# Shaping a minibinder against N-(5'-phosphoribosyl)anthranilate isomerase

The target is N-(5'-phosphoribosyl)anthranilate isomerase from Streptomyces.

Target sequence: MWLKVCGLTRTSEIRLLSSSPVTTVGLWYGVPDGKADLTRDELTTLAGLALERGLEPVLVTLLDDPEQLRDAVRASGVRRVQLHGYTTPRQVAAVRAALPDVVLLKVLHVRRGKVLEKPFVTAFERAGTDLFLFDSVGDDGRIGSTGKPLDPAALAPVLDTVRIPFLLAGGLTAGAAKEHGAALRHDGFLGIDVDSGARRPDGTLAPLIVDGIRHAWSEELRRRREELRHAVAVS

Starting binder: MRRRRRYTLKELYDMLKRQVSSNPISKKIRRKLLDDIEDLASIVESDSDSDDDDEKDDIIDFLMMIFVQLALQSDSD

In silico complex, binder last:
Amino acid sequence: MWLKVCGLTRTSEIRLLSSSPVTTVGLWYGVPDGKADLTRDELTTLAGLALERGLEPVLVTLLDDPEQLRDAVRASGVRRVQLHGYTTPRQVAAVRAALPDVVLLKVLHVRRGKVLEKPFVTAFERAGTDLFLFDSVGDDGRIGSTGKPLDPAALAPVLDTVRIPFLLAGGLTAGAAKEHGAALRHDGFLGIDVDSGARRPDGTLAPLIVDGIRHAWSEELRRRREELRHAVAVS
Amino acid sequence: MRRRRRYTLKELYDMLKRQVSSNPISKKIRRKLLDDIEDLASIVESDSDSDDDDEKDDIIDFLMMIFVQLALQSDSD
């Protein structure tokens, strides 16, 4: 199971996570007014250190301009780009054309009990998206660490359509794993993304909290996959 | 029942284009939002037979979030 930790701003956070069972780290670039937004130089420094320490950096962005994204990818050496804005499938296709070799993540936004991009899931896949990330957003539509828990009931109608791997995000805690049985049984479930859930109340990363989240979700994944295997064997 | 069947997805997109065109926003934001509406309209029309009111609401909600995002980015300049 993948575990992504998002919103890193300091080299000490990368060093702290380099001994943890974390696969990827999220680095924000082009996120105006974002609390973890990085300059180009900070992105490049943190991405370089992450790669040296065996952590795969993910460029998390609201940018949709293919040339700005190409420039940032070339400067930083990241190989994964997460389009976190309310982008269209045509915009995803333009980014894919400009960056044919990156792993391209598209965020699907969960708000008021539904996935906003539901009508366009297949179009996003055809546009060249490699992974989806389901993320909760605030009622005002602002993107970023709202702390609002991801609504598992909102995902259920969309999961039958999704044919690529996906991550879950949005206020995820260790205890939330029990609520996401439909996603955990889906063949495309790749893992989870945490930001505030990985931190103490003062905002500092807590490796023991990260380990607890990973353990709880991995155990629930194992349990849900065993239930599916039993149900298929009995039918 | 009667009111919900009175307009198509094409008519919905035409209404949204008119509302965007009359909104007091920058030329850059207006053009980008009209382009996004056109893109989404072409995708839904190629899926051809959807006249689902829930899908129309989903499309409106998504376009509203695109608009909010563009307006917030403009204000931060």

Every structure and binding outcome described here was predicted by computation, and none was measured.

## Helix 3 and its neighbours around target Y86

The first variant carried M65Y, in binder helix 3, where methionine had rested against target Y86, R111 and L116. It came out far behind the starting design in the prediction. No reliable bound structure emerged, so the site may lack room for a rigid ring in place of a flexible chain.

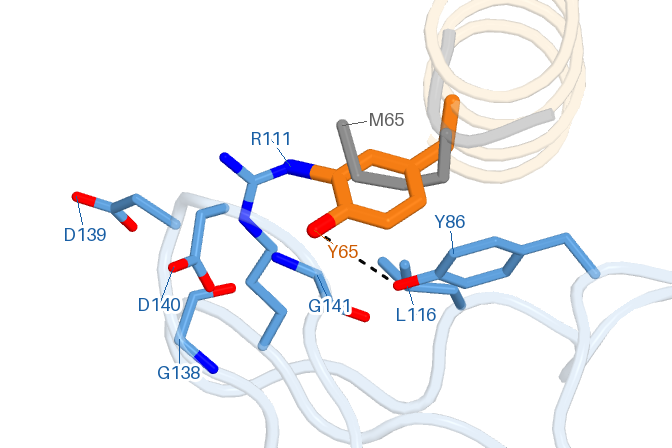
M65Y near target Y86, R111 and L116, with the old side chain gray, the new one orange and target residues blue. Here and below, any dashes link polar atoms that lie close in one sampled model; the description keeps to bonds found in a majority of the models.

Next came D39E, E55L, D61G and I66F together. Binder D39 and D61 had formed salt bridges with target R90 and K114, respectively, while E55 lay against target P119 and I66 against target Y86. Predicted binding was essentially unchanged. E39 hydrogen-bonded to target T88 and the R90 backbone, L55 stayed on P119, and F66 added contact with T88. Both salt bridges disappeared, as did binder L72's contact with target R142, so gains and losses may have cancelled.

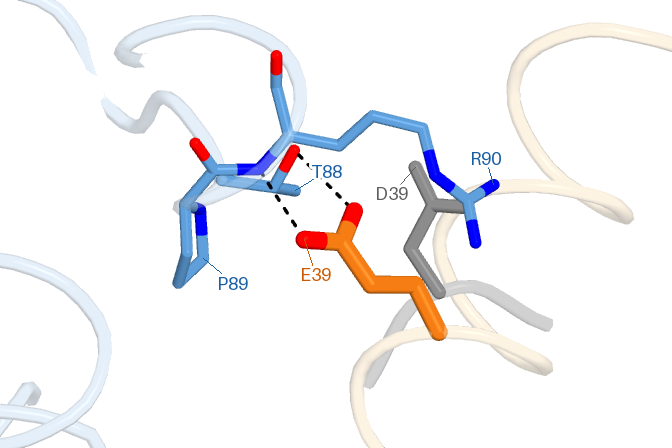
D39E beside target T88, P89 and R90.

Another variant combined Y13H, D36A, I43E and M65F. Binder Y13 had no consistent target contact, D36 touched target T88 and hydrogen-bonded to Q91, I43 met target P89, F120 and A123, and M65 sat by target Y86. This was a poorer predicted binder, with no dependable placement on the target. A charge on a nonpolar patch and another ring at 65 were both plausible causes, but could not be separated.

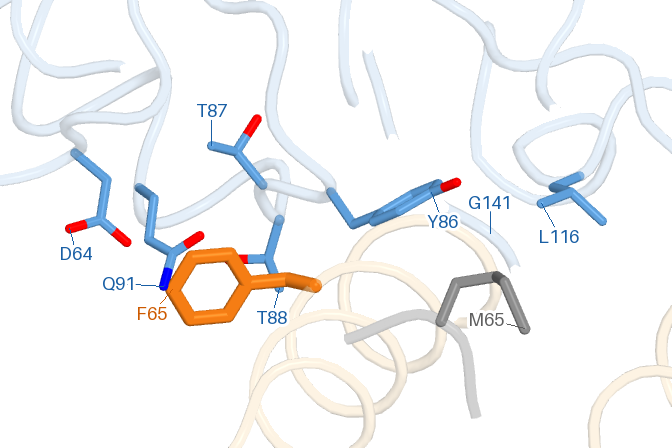
M65F laid onto the earlier design's pose, near target Y86, L116 and G141.

F62L replaced a helix 3 ring that contacted target Y86, E117 and F120. The predicted effect was negative, and the complex could not be modelled with confidence. Leucine kept the hydrophobic character but probably lacked the broad face needed between two target aromatics.

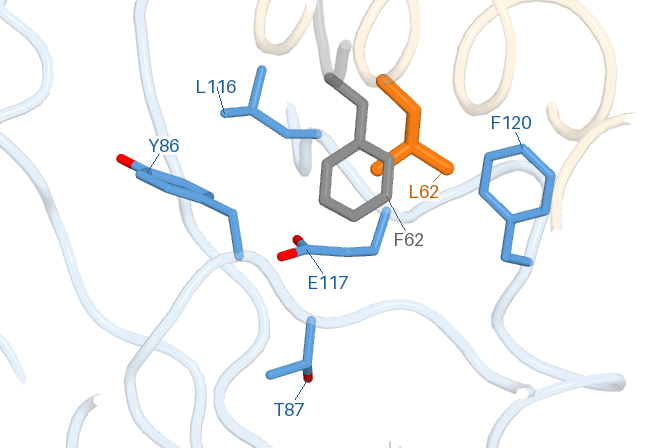
F62L laid onto the earlier design's pose, near target Y86, E117 and F120.

## The target's T88–R90 and K114–F120 surfaces

D39E was then tried alone, lengthening the helix 2 acid paired with target R90. It came out ahead in the prediction and became the best design so far. Glutamate lay against R90 and hydrogen-bonded to its backbone and to T88, although the salt bridge and binder D36's bond to target Q91 dropped out. The extra methylene probably let the carboxylate reach the start of this target helix, where exposed backbone NH groups suit a negative charge.

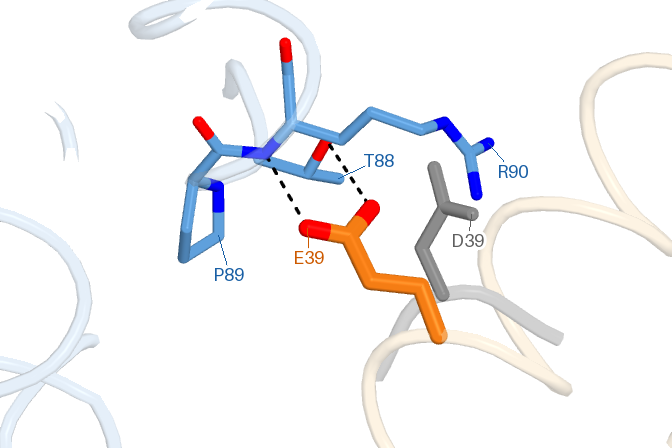
D39E on its own, facing target T88, P89 and R90.

On that background came K32R, L40K, D58P and I59A. Binder K32 had only grazed target D64 and Q91, while L40 and I59 both touched target F120, and D58 paired with target K114. The variant was predicted to bind far more weakly and had no trustworthy bound structure. Proline may have disrupted helix 3, and two hydrophobic partners of F120 were replaced, but no single swap could be blamed.

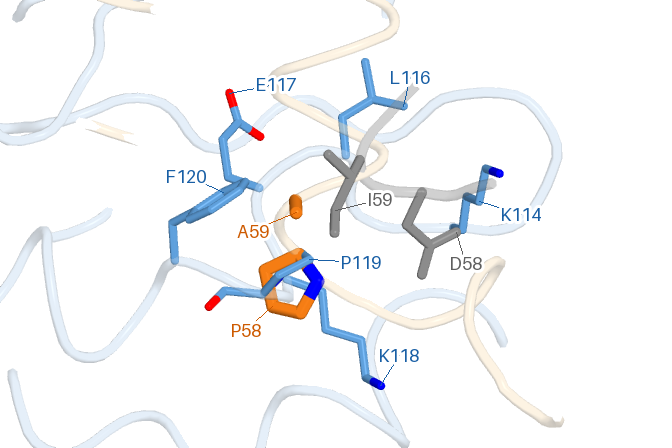
D58P and I59A laid onto the earlier design's pose, near target K114, P119 and F120.

D61Q neutralized another helix 3 acid paired with target K114. The predicted effect was neutral, and the swap was not kept. Q61 settled against target L116 while binder D57 picked up a salt bridge with K114, suggesting that neighbouring acids could cover for one another.

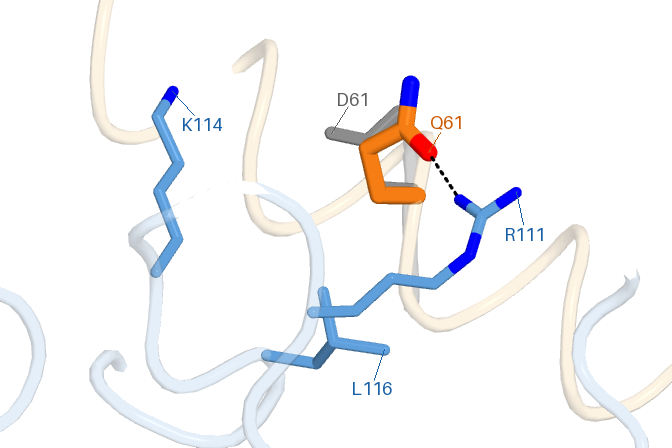
D61Q among target R111, K114 and L116.

The next variant joined D36G, E39D, D57A and I66Y. Binder D36 had touched target T88, E39 bonded to T88 and R90, D57 brushed target K114, and I66 rested on target Y86. It fell behind in the prediction. Y66 gained a hydrogen bond to target Q91, but D39 missed the R90 backbone, G36 hardly reached T88, and binder I43 and V44 left target F120. These losses may have outweighed the new bond, though their individual costs were unknown.

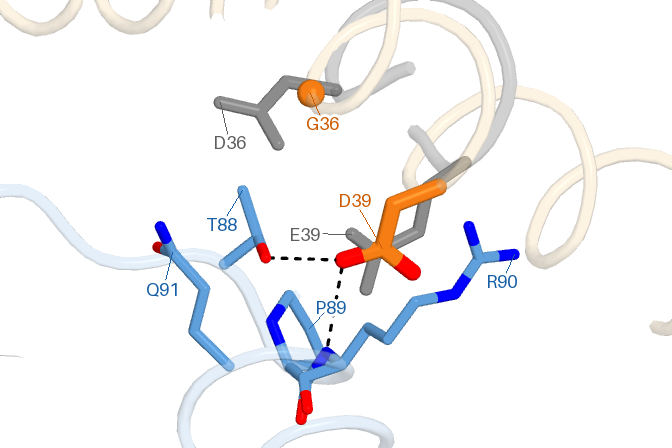
E39D and D36G beside target T88, R90 and Q91.

L40A trimmed a helix 2 side chain that spanned target T88 and F120. The result was a poorer predicted binder. Alanine touched only F120, and two other contacts vanished: binder V44 with target F120, and binder F62 with target Y86. Leucine's bulk apparently supported the packing around it.

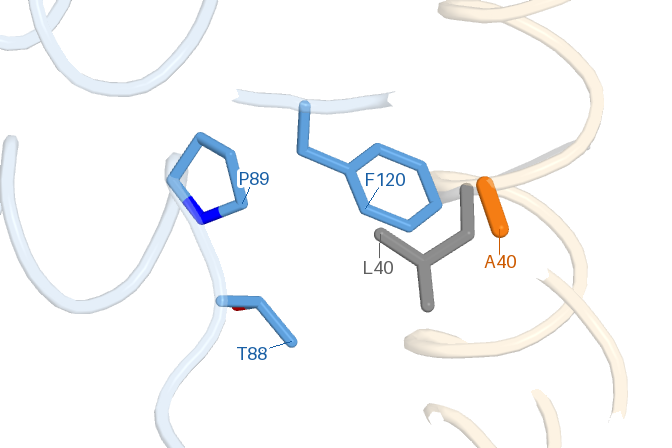
L40A near target T88, P89 and F120.

## Helix 3 along target R111 and L116

E45P, D58T, D61Q and M65L arrived together. Binder E45 sat in a loop without a regular target partner, D58 and D61 both paired with target K114, and M65 touched target Y86, R111 and L116. This variant was predicted to bind more tightly, and all four swaps were carried forward.

T58 lay against target L116 and P119, Q61 touched L116 and hydrogen-bonded to R111, and L65 retained Y86. Binder D54 took over the K114 salt bridge, while P45 remained without a steady contact. Neutral side chains may have suited the nonpolar L116 better than acids did. Since D61Q alone had made no difference, the gain presumably needed at least one of its companions.

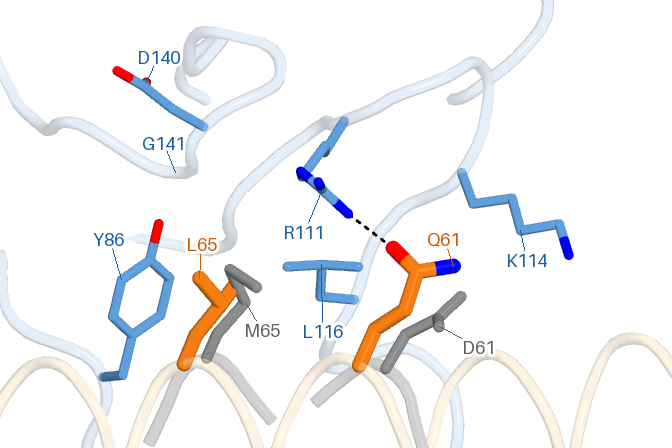
M65L and D61Q near target Y86, R111 and L116.

## Helix 2 from target T88 to A123

E39K reversed the charge of the binder glutamate, which in the new best design so far bonded to target T88 and the R90 backbone and also formed a salt bridge with R90. The predicted effect was strongly negative. No convincing complex was obtained, probably because lysine could not accept those hydrogen bonds and would repel the arginine.

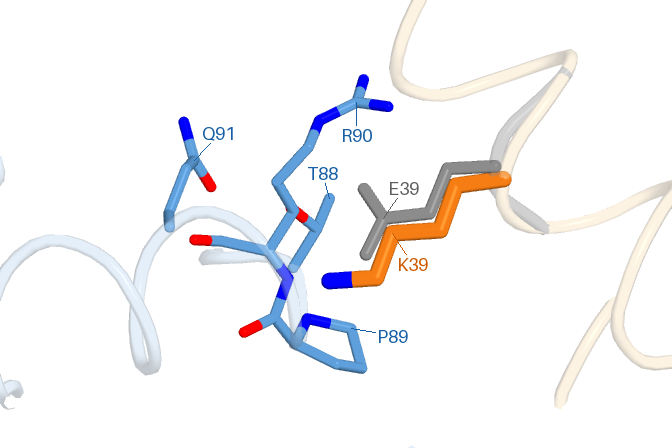
E39K laid onto the earlier design's pose, near target T88, R90 and Q91.

E39D kept the charge facing target T88 and R90 but shortened the side chain. This variant was predicted to bind more weakly. Aspartate retained the T88 bond and the salt bridge but missed the R90 backbone, and binder Q61 left target L116. Contacts gained elsewhere, including binder K32 with target D64 and binder D36 with target Q91, did not compensate. Reach seemed to matter as well as charge.

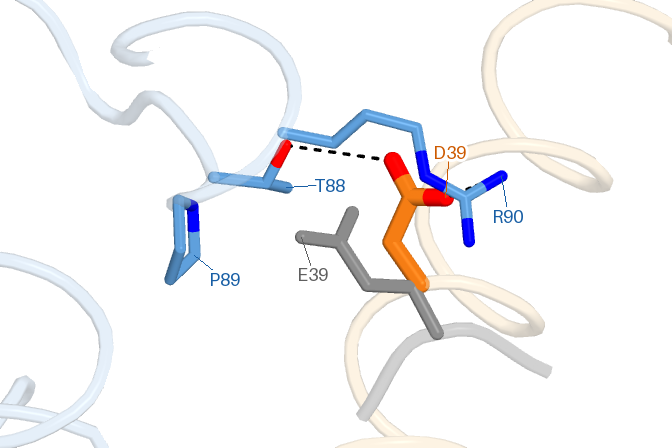
E39D next to target T88, P89 and R90.

D36E, I43P, V44S and L65D followed. Binder D36 had touched target T88, I43 covered target P89, F120 and A123, the loop residue V44 met target P119 and F120, and L65 lay on target Y86. The combination was a much poorer predicted binder, and its position on the target was uncertain. A proline in helix 2, a polar group at 44 and a charge against Y86 could each have contributed.

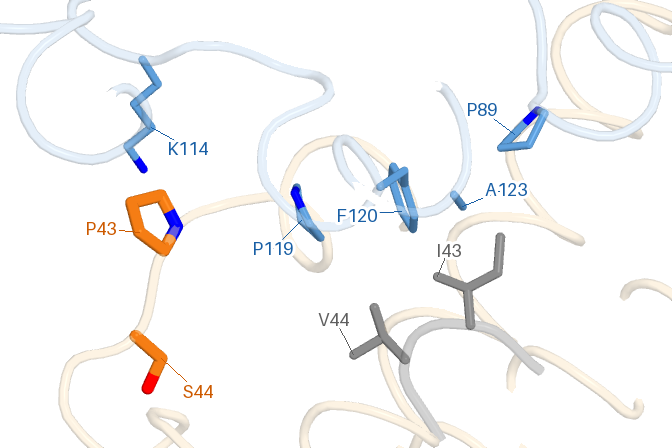
I43P and V44S laid onto the earlier design's pose, near target P89, P119 and F120.

I43Y put a ring where binder isoleucine had met target P89, F120 and A123. It came out ahead in the prediction and became the best design so far. Tyrosine kept the same three partners. Elsewhere, binder L65 reached target G141, while a few contacts faded, including binder V44's with target F120. A broad ring may have covered the proline and phenylalanine more fully, though the contacts alone did not explain the gain.

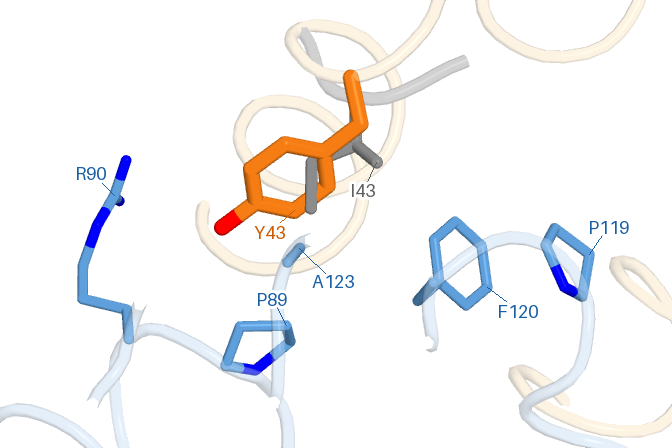
I43Y among target P89, F120 and A123.

D36S shrank the binder aspartate lying against target T88. Predicted binding held level, and aspartate was retained. Serine scarcely reached T88, suggesting that this contact contributed little.

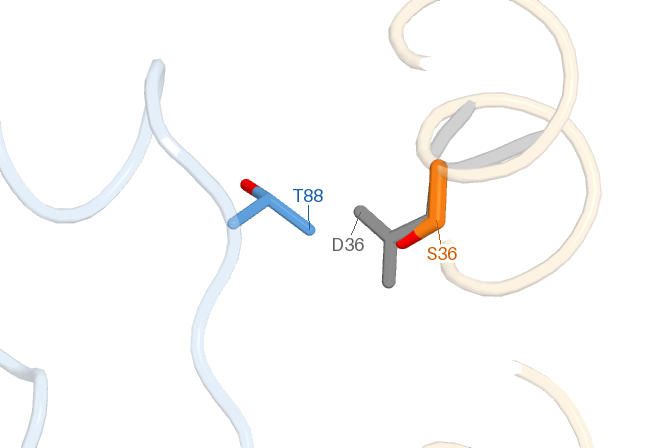
D36S beside target T88.

E39M substituted a nonpolar chain for the binder glutamate bonded to target T88 and R90. It came out far behind in the prediction. Methionine touched T88, P89 and R90 but made neither hydrogen bond, and binder E55 lost target P119. Filling the space was apparently no substitute for a carboxylate.

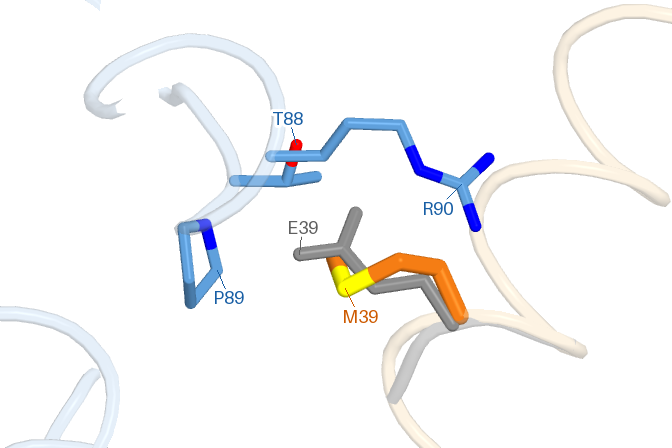
E39M against target T88, P89 and R90.

## The whole interface

The best design overall was the I43Y variant, which also carried D39E, E45P, D58T, D61Q and M65L. It was a far better predicted binder than the starting design, with a confidently modelled interface.

Final binder: MRRRRRYTLKELYDMLKRQVSSNPISKKIRRKLLDDIEELASYVPSDSDSDDDDEKDTIIQFLMLIFVQLALQSDSD

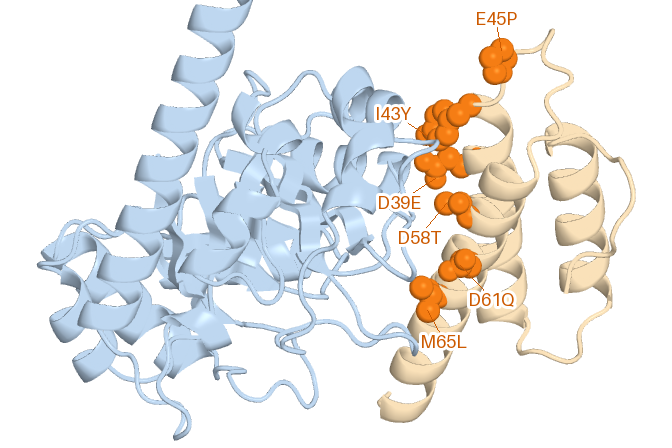
The final complex, with the target pale blue, the binder pale orange and side chains that differ from the start as orange spheres.

On binder helix 2, the predictions favored glutamate at 39, long enough to hydrogen-bond to both target T88 and the R90 backbone. They also favored leucine's bulk at 40, against target F120, and tyrosine at 43, over target P89, F120 and A123. Position 36 tolerated serine.

On helix 3, they favored phenylalanine at 62 between the target's aromatics, with binder L65, I66 and Q69 gathered around target Y86. Neutral T58 and Q61 beside target L116, with binder D54 pairing with target K114, were favored as part of a set.

The predictions argued against a shorter, positive or nonpolar residue at 39, against shrinking 40 or 62, and against tyrosine at 65. Prolines within the helices and charges on the nonpolar patches also looked unfavorable, though these were tried only alongside other swaps.